Nanobody variants against phosphopantetheine adenylyltransferase

A surface where a helix lies beside a β-strand poses a mixed chemical problem: a binder has to satisfy backbone hydrogen-bonding groups and cover hydrophobic side chains while accommodating the charged and polar residues among them. The site considered here was such a surface on phosphopantetheine adenylyltransferase from Bacillota, an enzyme of coenzyme A biosynthesis. All structures and binding outcomes were computational estimates, and none was measured.

Target sequence: MKVMYPGSFDPITTGHIDLIERCAKMFDHVVVAIMVNEKKSGTFTMSERLEMAHECLSHLSNVEVVIGEGLTIDFAEKQACPILIRGIRAVMDYENELQLATSNRVLNETIETLFLVASPKYSYISSSVAREIARYGGDLKGFVPQSVATRLYQKYDIVV

Starting nanobody sequence: QVQLQESGGGLVQPGGSLRLSCAASGFTISDYTMSWVRQAPGEGREWVSDIVKLDDLKFYADSVKGRFTIARDNVKNTLYLLMDSLKSDDTAVYYCARSNIVVIGPYGGNYDHWGQGTQVTVSS

Folding the sequences together gives this model.
């Protein structure tokens, strides 16, 4: 079974890595898709996100990292991924994710969405929280791997 | 019309060096992700290295990092793999491959064209 975990990964976090590692144990093949949003700039370029994701995930032999474009559902079909994986940390996440999953099922009934509940250890972690901590020179231990923390501090010109 | 032709393989002693070439025709290599993939006898395919169309960013499998260098010459439309400090574990048929998306990692399901392969044998 081949599954897709789509997201912005701006940057990839320990929460993402935990979920991806769990998927790699449950499924034969995991496609981690860094999705392009042409209308919005991120903190990191697509090249930077790709480098960070590879650094964090290259130890997993059944995981590939790709850059995806267009509608997530269309890209998943092209990659032969019948399942989209999304993480759920809070009730508000579930409401938004359920709406998206329902819309995706209307557009393509052959693609299912599976929700994985975040481990309690990682439930407070997000890319936006990591970026906020880094912007003010806070301690990123436990939020992102050290290699990602270094890149975050450099992006905001923080000396640590 | 798309063709990939590998060359430069051969017999080499442990610790030796080789340069593999992949001549491309029918397309411009700078427009694609180009990869090296190898297959040892009785094994599945193992990803070796990518050079992605985005900024010529280069990626390597952990088993070859620091020893192998991927490069391309856009004038000659040729992909290279410079292999140093060769080990017996590097014995394999080496293939170049093309992908029309940005992809990194050990799973080679996204390649749309492959070369015929070139044999590299590392033996004492």
């Amino acid at each position: 079974m081949k599954v897709m975990y789509p997201g912005s990964f701006d940057p990839i976090t320990t929460g993402h890595i935990d979920l991806i590692e769990r998927c790699a144990k449950m499924f034969d093949h995991v496609v981690v898709a860094i999705m392009v949003n042409e209308k919005k700039s991120g903190t990191f370029t697509m090249s930077e996100r790709l480098e960070m994701a590879h650094e964090c995930l290259s130890h997993l032999s059944n995981v590939e990292v790709v850059i995806g474009e267009g509608l997530t559902i269309d890209f998943a079909e092209k990659q032969a991924c019948p399942i989209l994986i999304r993480g759920i940390r809070a009730v508000m996440d579930y409401e938004n994710e359920l709406q998206l999953a329902t819309s995706n099922r209307v557009l393509n009934e052959t693609i299912e969405t599976l929700f994985l509940v975040a481990s309690p250890k990682y439930s407070y972690i997000s890319s936006s929280v990591a970026r906020e901590i880094a912007r003010y020179g806070g301690d990123l231990k436990g939020f992102v791997p050290q290699s990602v923390a270094t890149r975050l501090y450099q992006k905001y010109d923080i000396v640590v | 019309q798309v063709q990939l032709q590998e060359s430069g393989g051969g017999l080499v002693q442990p610790g030796g060096s080789l340069r593999l070439s992949c001549a491309a025709s029918g397309f411009t290599i700078s427009d694609y992700t180009m990869s090296w993939v190898r297959q040892a006898p009785g094994e599945g395919r193992e990803w070796v290295s990518d050079i992605v169309k985005l900024d010529d960013l280069k990626f390597y499998a952990d088993s070859v990092k620091g020893r192998f260098t991927i490069a391309r010459d856009n004038v000659k439309n040729t992909l290279y793999l410079l292999m140093d400090s060769l080990k017996s574990d590097d014995t394999a048929v080496y293939y170049c491959a093309r992908s029309n998306i940005v992809v990194i990692g050990p799973y080679g399901g996204n390649y749309d064209h492959w070369g015929q392969g070139t044999q590299v044998t590392v033996s004492s």

Residues were numbered sequentially along each chain, without an antibody numbering scheme. In the starting model, the binder's CDR3 loop ran along the target strand containing Val65 and Ile67, while CDR2 and framework residue Trp47 met the helical face from Met46 to His54. Each candidate was made from and compared with the current lead, the best design up to that point, initially the starting nanobody.

The F59N edit in CDR2 greatly reduced predicted binding relative to the current lead. The binder's Phe59 had rested against Leu50, Glu51 and His54 on the target helix, whereas the asparagine variant could not be placed reliably. A short polar amide was probably a poor substitute for a ring spanning that face.

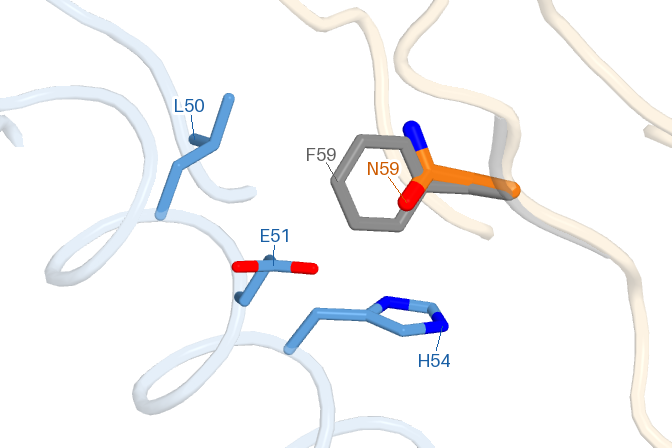
F59N overlaid on the earlier pose, with the old side chain in gray, the new one in orange and target residues Leu50, Glu51 and His54 in blue. These views use one predicted model apiece and draw its polar contacts as dashes; the text goes by what most predictions agree on, which may be fewer bonds.

For I104L in CDR3, the prediction was much weaker binding. The binder's Ile104 had contacted target Leu50 and His54 and formed a backbone hydrogen bond with Val65, but leucine gave no dependable model of the complex. Since the two side chains are alike in size and hydrophobicity, shape was the likely cause: isoleucine branches at the β-carbon, which favors an extended backbone, while leucine branches farther out.

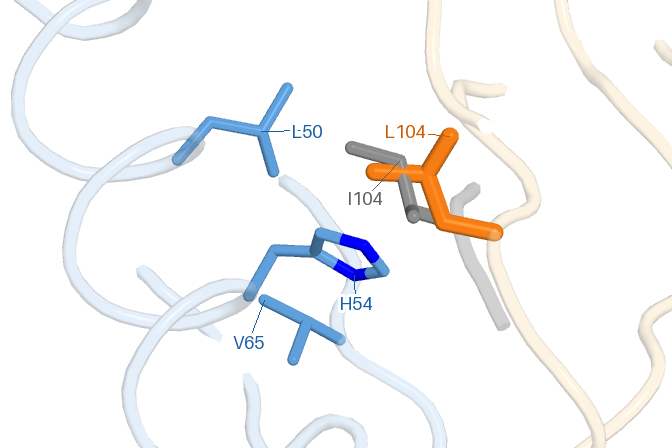
I104L overlaid on the earlier pose, with target Leu50, His54 and Val65.

With F59R, the modelled interaction was severely undermined. No convincing arrangement emerged to replace the phenyl ring's packing on target Leu50, Glu51 and His54. Arginine could in principle pair with the glutamate, but a flexible, charged chain apparently could not stand in for a flat nonpolar surface.

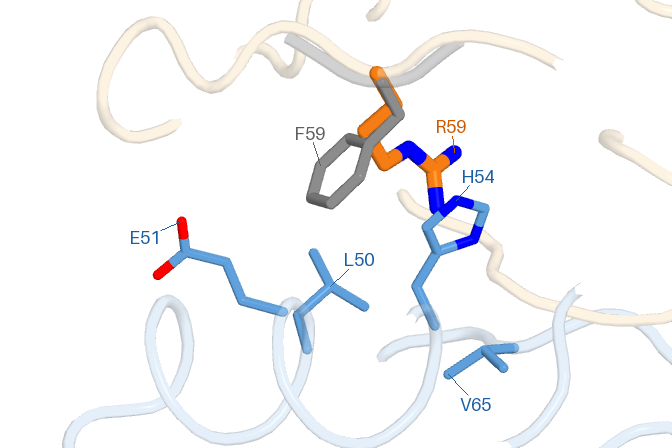
F59R superimposed on the earlier pose, beside target Leu50, Glu51, His54 and Val65.

F59W, in short, was predicted to bind far worse. Tryptophan preserved the aromatic character that Phe59 had presented to target Leu50, Glu51 and His54, yet the binder's position became uncertain. The larger indole may not have fitted, which suggested that ring size mattered as well as chemistry. Phe59 stayed.

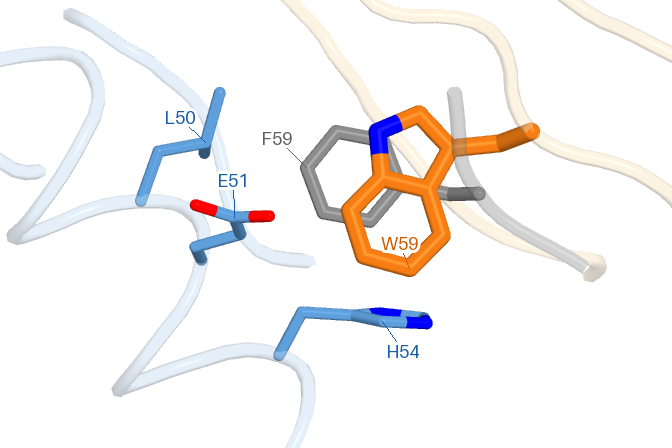
F59W with target Leu50, Glu51 and His54.

After V102M in CDR3, computed binding deteriorated sharply. The binder's Val102 had lain against target Leu50 and Ile67, with its main chain hydrogen-bonded to that of Ile67. The variant had no trustworthy placement, so its contacts were unknown. A longer, unbranched side chain may have supported the strand pairing less well than compact valine.

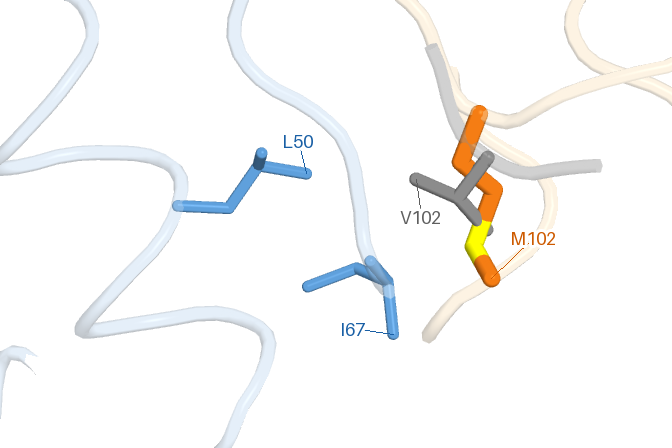
V102M beside target Leu50 and Ile67.

The L57M edit in CDR2 seemed to hurt predicted binding, though less severely than the preceding edits. The binder's Leu57 had covered target Ser47 and Glu51, and with methionine the complex could not be modelled with confidence. The more flexible chain perhaps made a less well-defined contact with the helix.

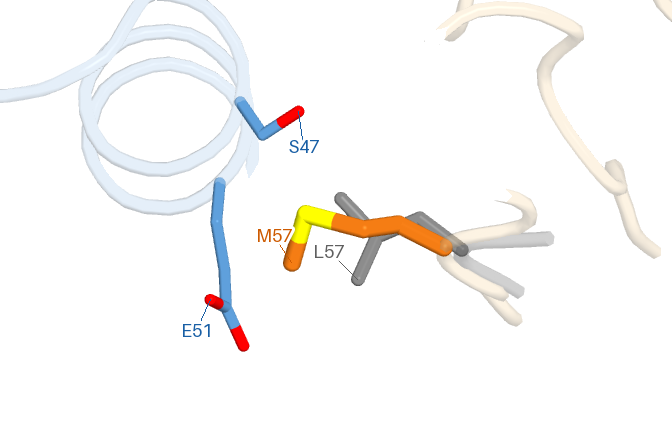
L57M beside target Ser47 and Glu51.

The effect of V102Y was to lower expected binding greatly. Where valine had met target Leu50 and Ile67, tyrosine introduced a bulky ring, and no reliable binding geometry was found. As with methionine, added size or the loss of β-branching could have been responsible. The starting nanobody remained the current lead.

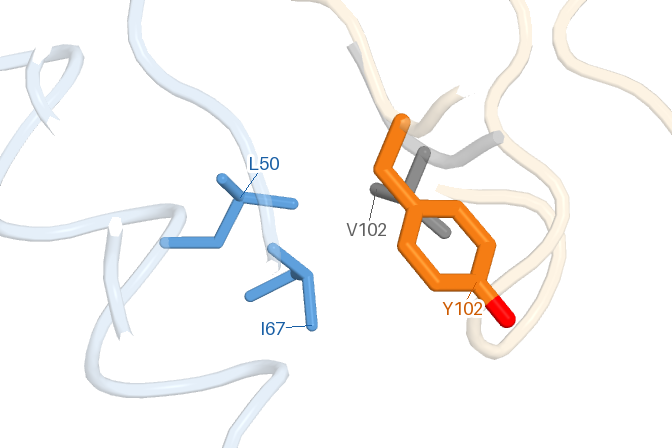
V102Y with target Leu50 and Ile67.

For P106S in CDR3, the prediction was much stronger binding, and this candidate became the current lead. The binder's Pro106 had leaned on target Ser61, whereas serine only grazed Glu64. Elsewhere, binder Asp62 gained packing and a hydrogen bond with target Ser58, binder Asn110 gained a hydrogen bond to target Gln79, and binder Tyr107 lost its packing on Glu64. Because serine itself made so little contact, the benefit plausibly came from releasing proline's backbone constraint and letting the binder settle differently.

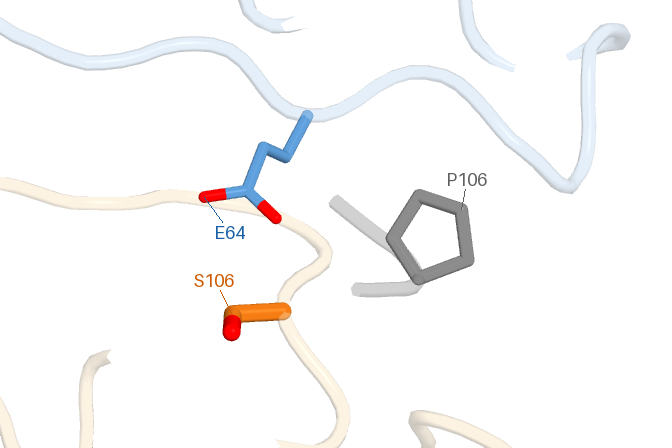
P106S near target Glu64, with the old binder overlaid on the new pose.

Owing to I104N, the computed interaction was badly weakened. Isoleucine had supplied a hydrocarbon surface to target Leu50 and His54 alongside its backbone bond to Val65, and the asparagine variant could not be positioned with any certainty. Burying an amide there would probably cost hydration without adequate compensation.

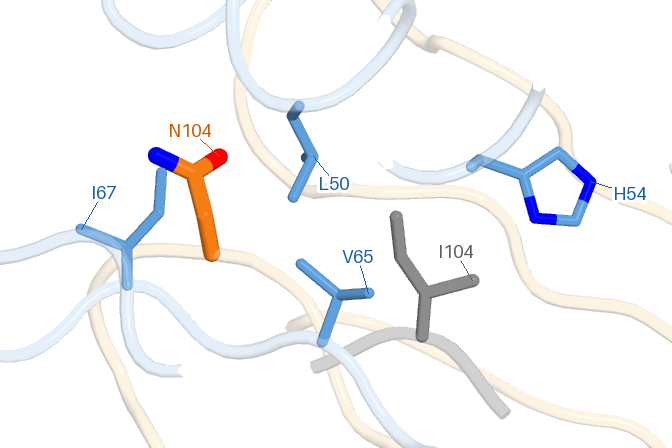
I104N overlaid on the earlier pose, with target Leu50, His54, Val65 and Ile67.

The verdict on I104V was better predicted binding, and the edit was carried forward with P106S. Valine kept the packing on target Leu50 and His54 and the backbone bond to Val65, although binder Val102 lost its contact with Leu50. The contacts alone did not explain the gain. Taken with the leucine and asparagine results, it suggested a preference for a small, nonpolar, β-branched residue.

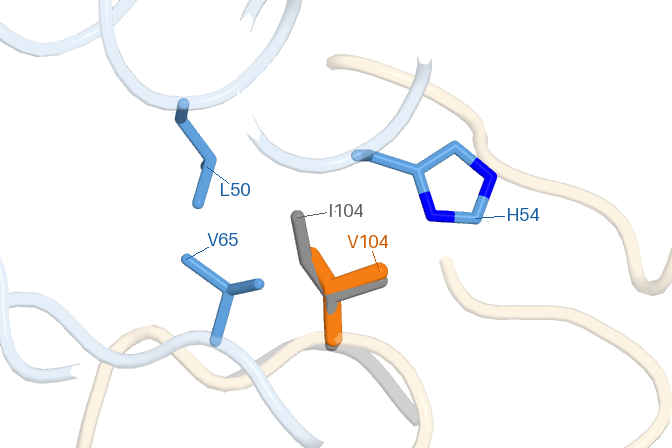
I104V with target Leu50, His54 and Val65.

Following L54I in CDR2, modelled binding remained comparable to that of the current lead. Both side chains sat against target Met46 and Ser47, so this position appeared less sensitive to branching than position 104 had been. The edit was not kept.

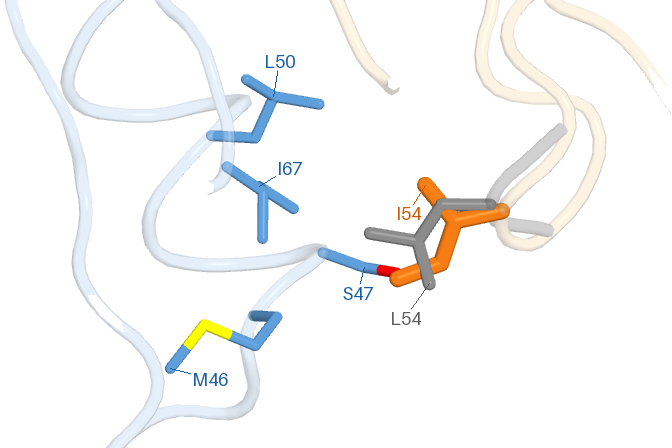
L54I among target Met46, Ser47, Leu50 and Ile67.

The I101V edit in CDR3 seemed not to matter for predicted binding. The binder's Ile101 had packed against target Val66, while the shorter valine made only a glancing contact with Gln79. That hydrophobic contact apparently contributed little, and the current lead was unchanged.

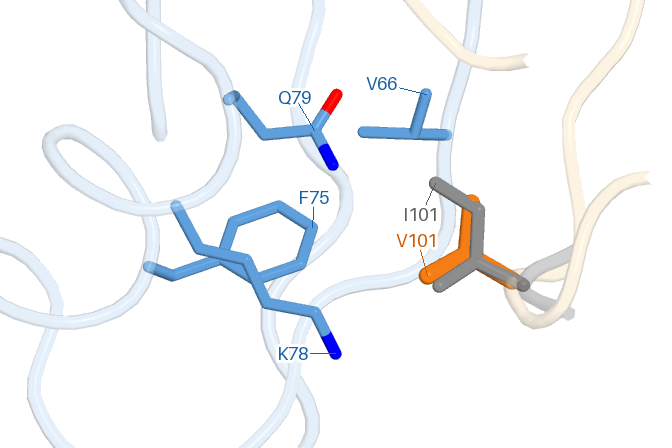
I101V with target Val66, Phe75, Lys78 and Gln79.

What V52M in CDR2 did to computed binding was to reduce it greatly. The binder's Val52 had scarcely reached target Leu50, and methionine packed against it directly, so added contact did not mean a better design. The longer chain may have crowded a region already occupied by binder Phe59 and Val104, although the contacts did not establish this.

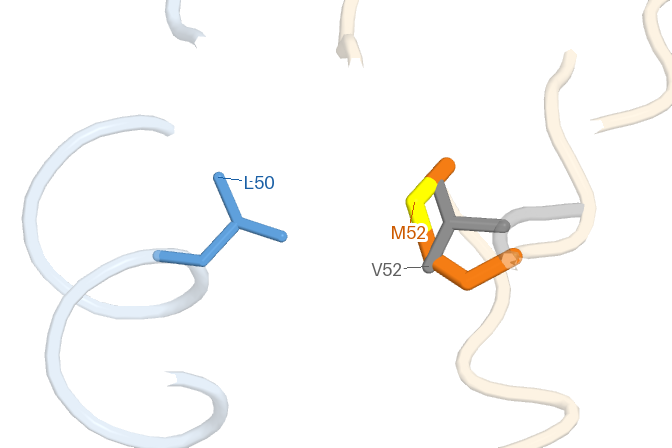
V52M beside target Leu50.

For I101E, the prediction was essentially unchanged binding. Glutamate exchanged the isoleucine's packing on target Val66 for a salt bridge with Lys78. The ion pair may only have offset the lost packing and the cost of desolvating the charges, or, as I101V also suggested, the position may have had little influence. Ile101 was retained.

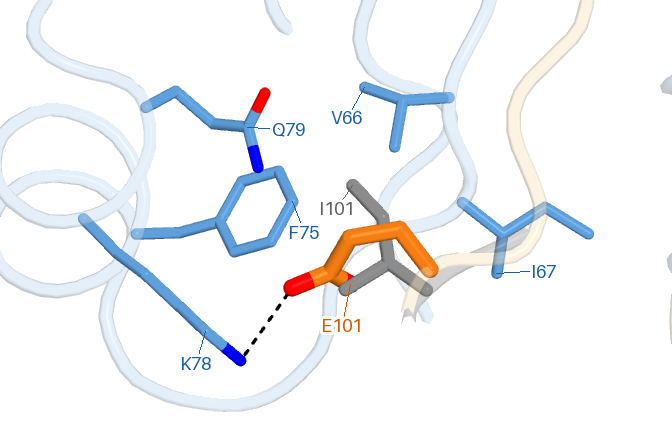
I101E with target Val66, Ile67, Phe75, Lys78 and Gln79.

With V102Y, now made in the lead carrying P106S and I104V, the predicted interaction was again severely undermined. This time tyrosine kept both the backbone hydrogen bond and the packing that valine had made with target Ile67, so the contacts did not account for the loss. Strain from accommodating the ring was one possibility, consistent with the earlier large substitutions here.

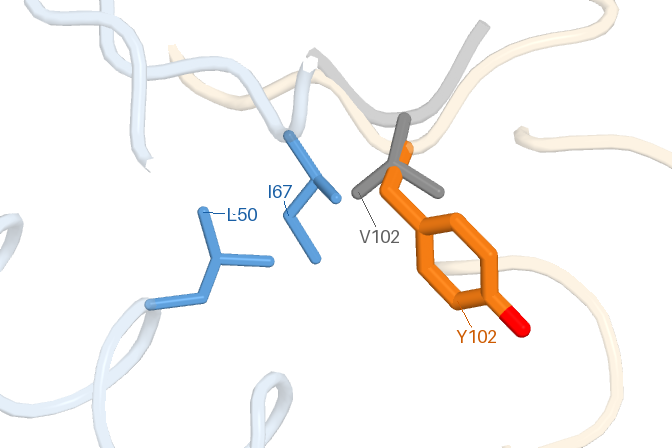
V102Y next to target Leu50 and Ile67.

N110S in CDR3, put briefly, was expected to bind better, and it joined the current lead. The binder's Asn110 had hydrogen-bonded to target Glu64 and Gln79, whereas serine kept only the bond to Glu64. A short hydroxyl side chain may have met the carboxylate with better geometry or less loss of freedom, outweighing the missing bond.

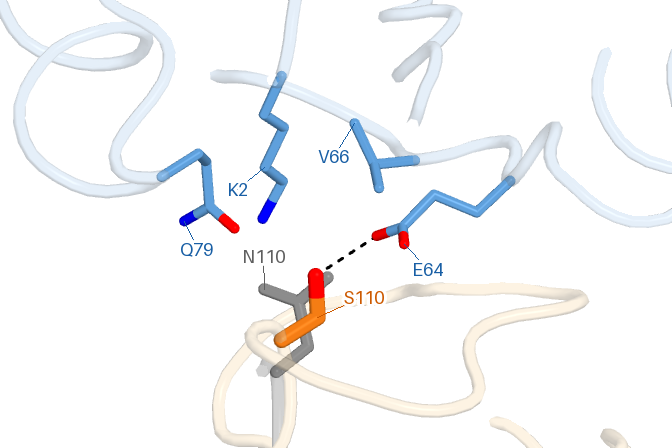
N110S with target Lys2, Glu64, Val66 and Gln79.

After G105H in CDR3, predicted binding stayed about the same, and the edit was not adopted. The binder's Gly105 had lightly brushed target Val63 and Glu64, while histidine reached over to Ser58. Meanwhile, the hydrogen bonds from binder Asp62 to target Ser58 and from binder Tyr107 to target His29 disappeared, as did the packing of binder Ser106 on Glu64. The gain and the losses may have roughly cancelled.

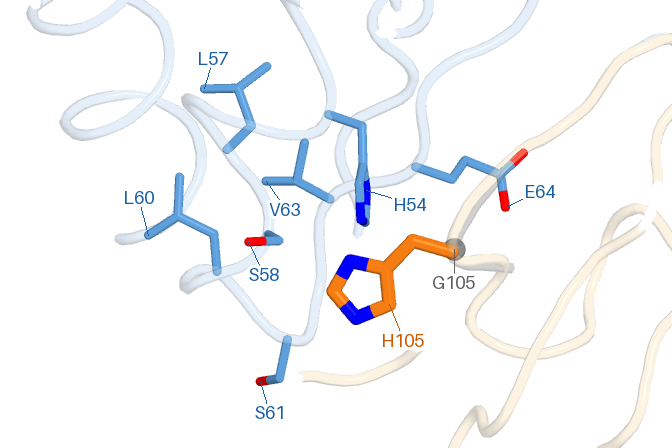
G105H among target His54, Ser58, Ser61, Val63 and Glu64.

The best design overall carried P106S, I104V and N110S. It ranked far above the starting nanobody in predicted binding, and its interface was modelled with confidence.

Final nanobody sequence: QVQLQESGGGLVQPGGSLRLSCAASGFTISDYTMSWVRQAPGEGREWVSDIVKLDDLKFYADSVKGRFTIARDNVKNTLYLLMDSLKSDDTAVYYCARSNIVVVGSYGGSYDHWGQGTQVTVSS

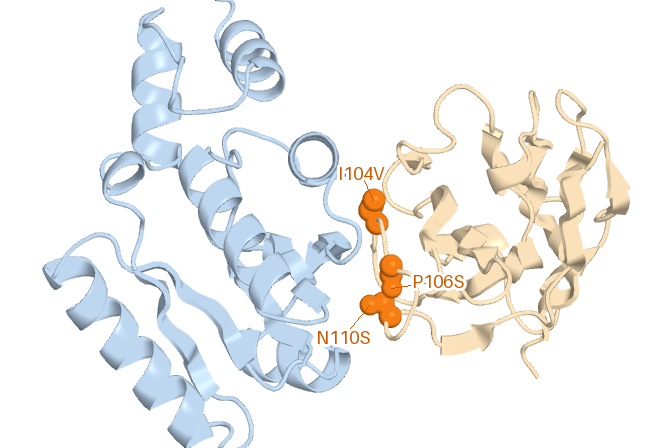
The whole final complex, with the target in pale blue, the binder in pale orange and the side chains that differ from the start as orange spheres.

Taken together, the predictions favored a binder that paired its CDR3 backbone with target Val65 and Ile67 through compact, nonpolar, β-branched residues. Valine was the best residue tried at both binder positions 102 and 104. Against the target's helical patch of Leu50, Glu51 and His54, they favored phenylalanine at binder position 59, with leucine at 57 and a small valine at 52 nearby. Binder Trp47, Asp55, Val103 and Tyr107 also contacted the target, but were never varied.

Around that core, the predictions favored serines at binder positions 106 and 110, both hydrogen-bonded to target Glu64 in the final model. Binder position 101 tolerated valine or glutamate and position 54 tolerated isoleucine, without benefit. The binder features to avoid, according to the models, were proline at 106, long or bulky side chains at 102, methionine at 52 or 57, leucine or asparagine at 104, and polar, charged or larger replacements for Phe59.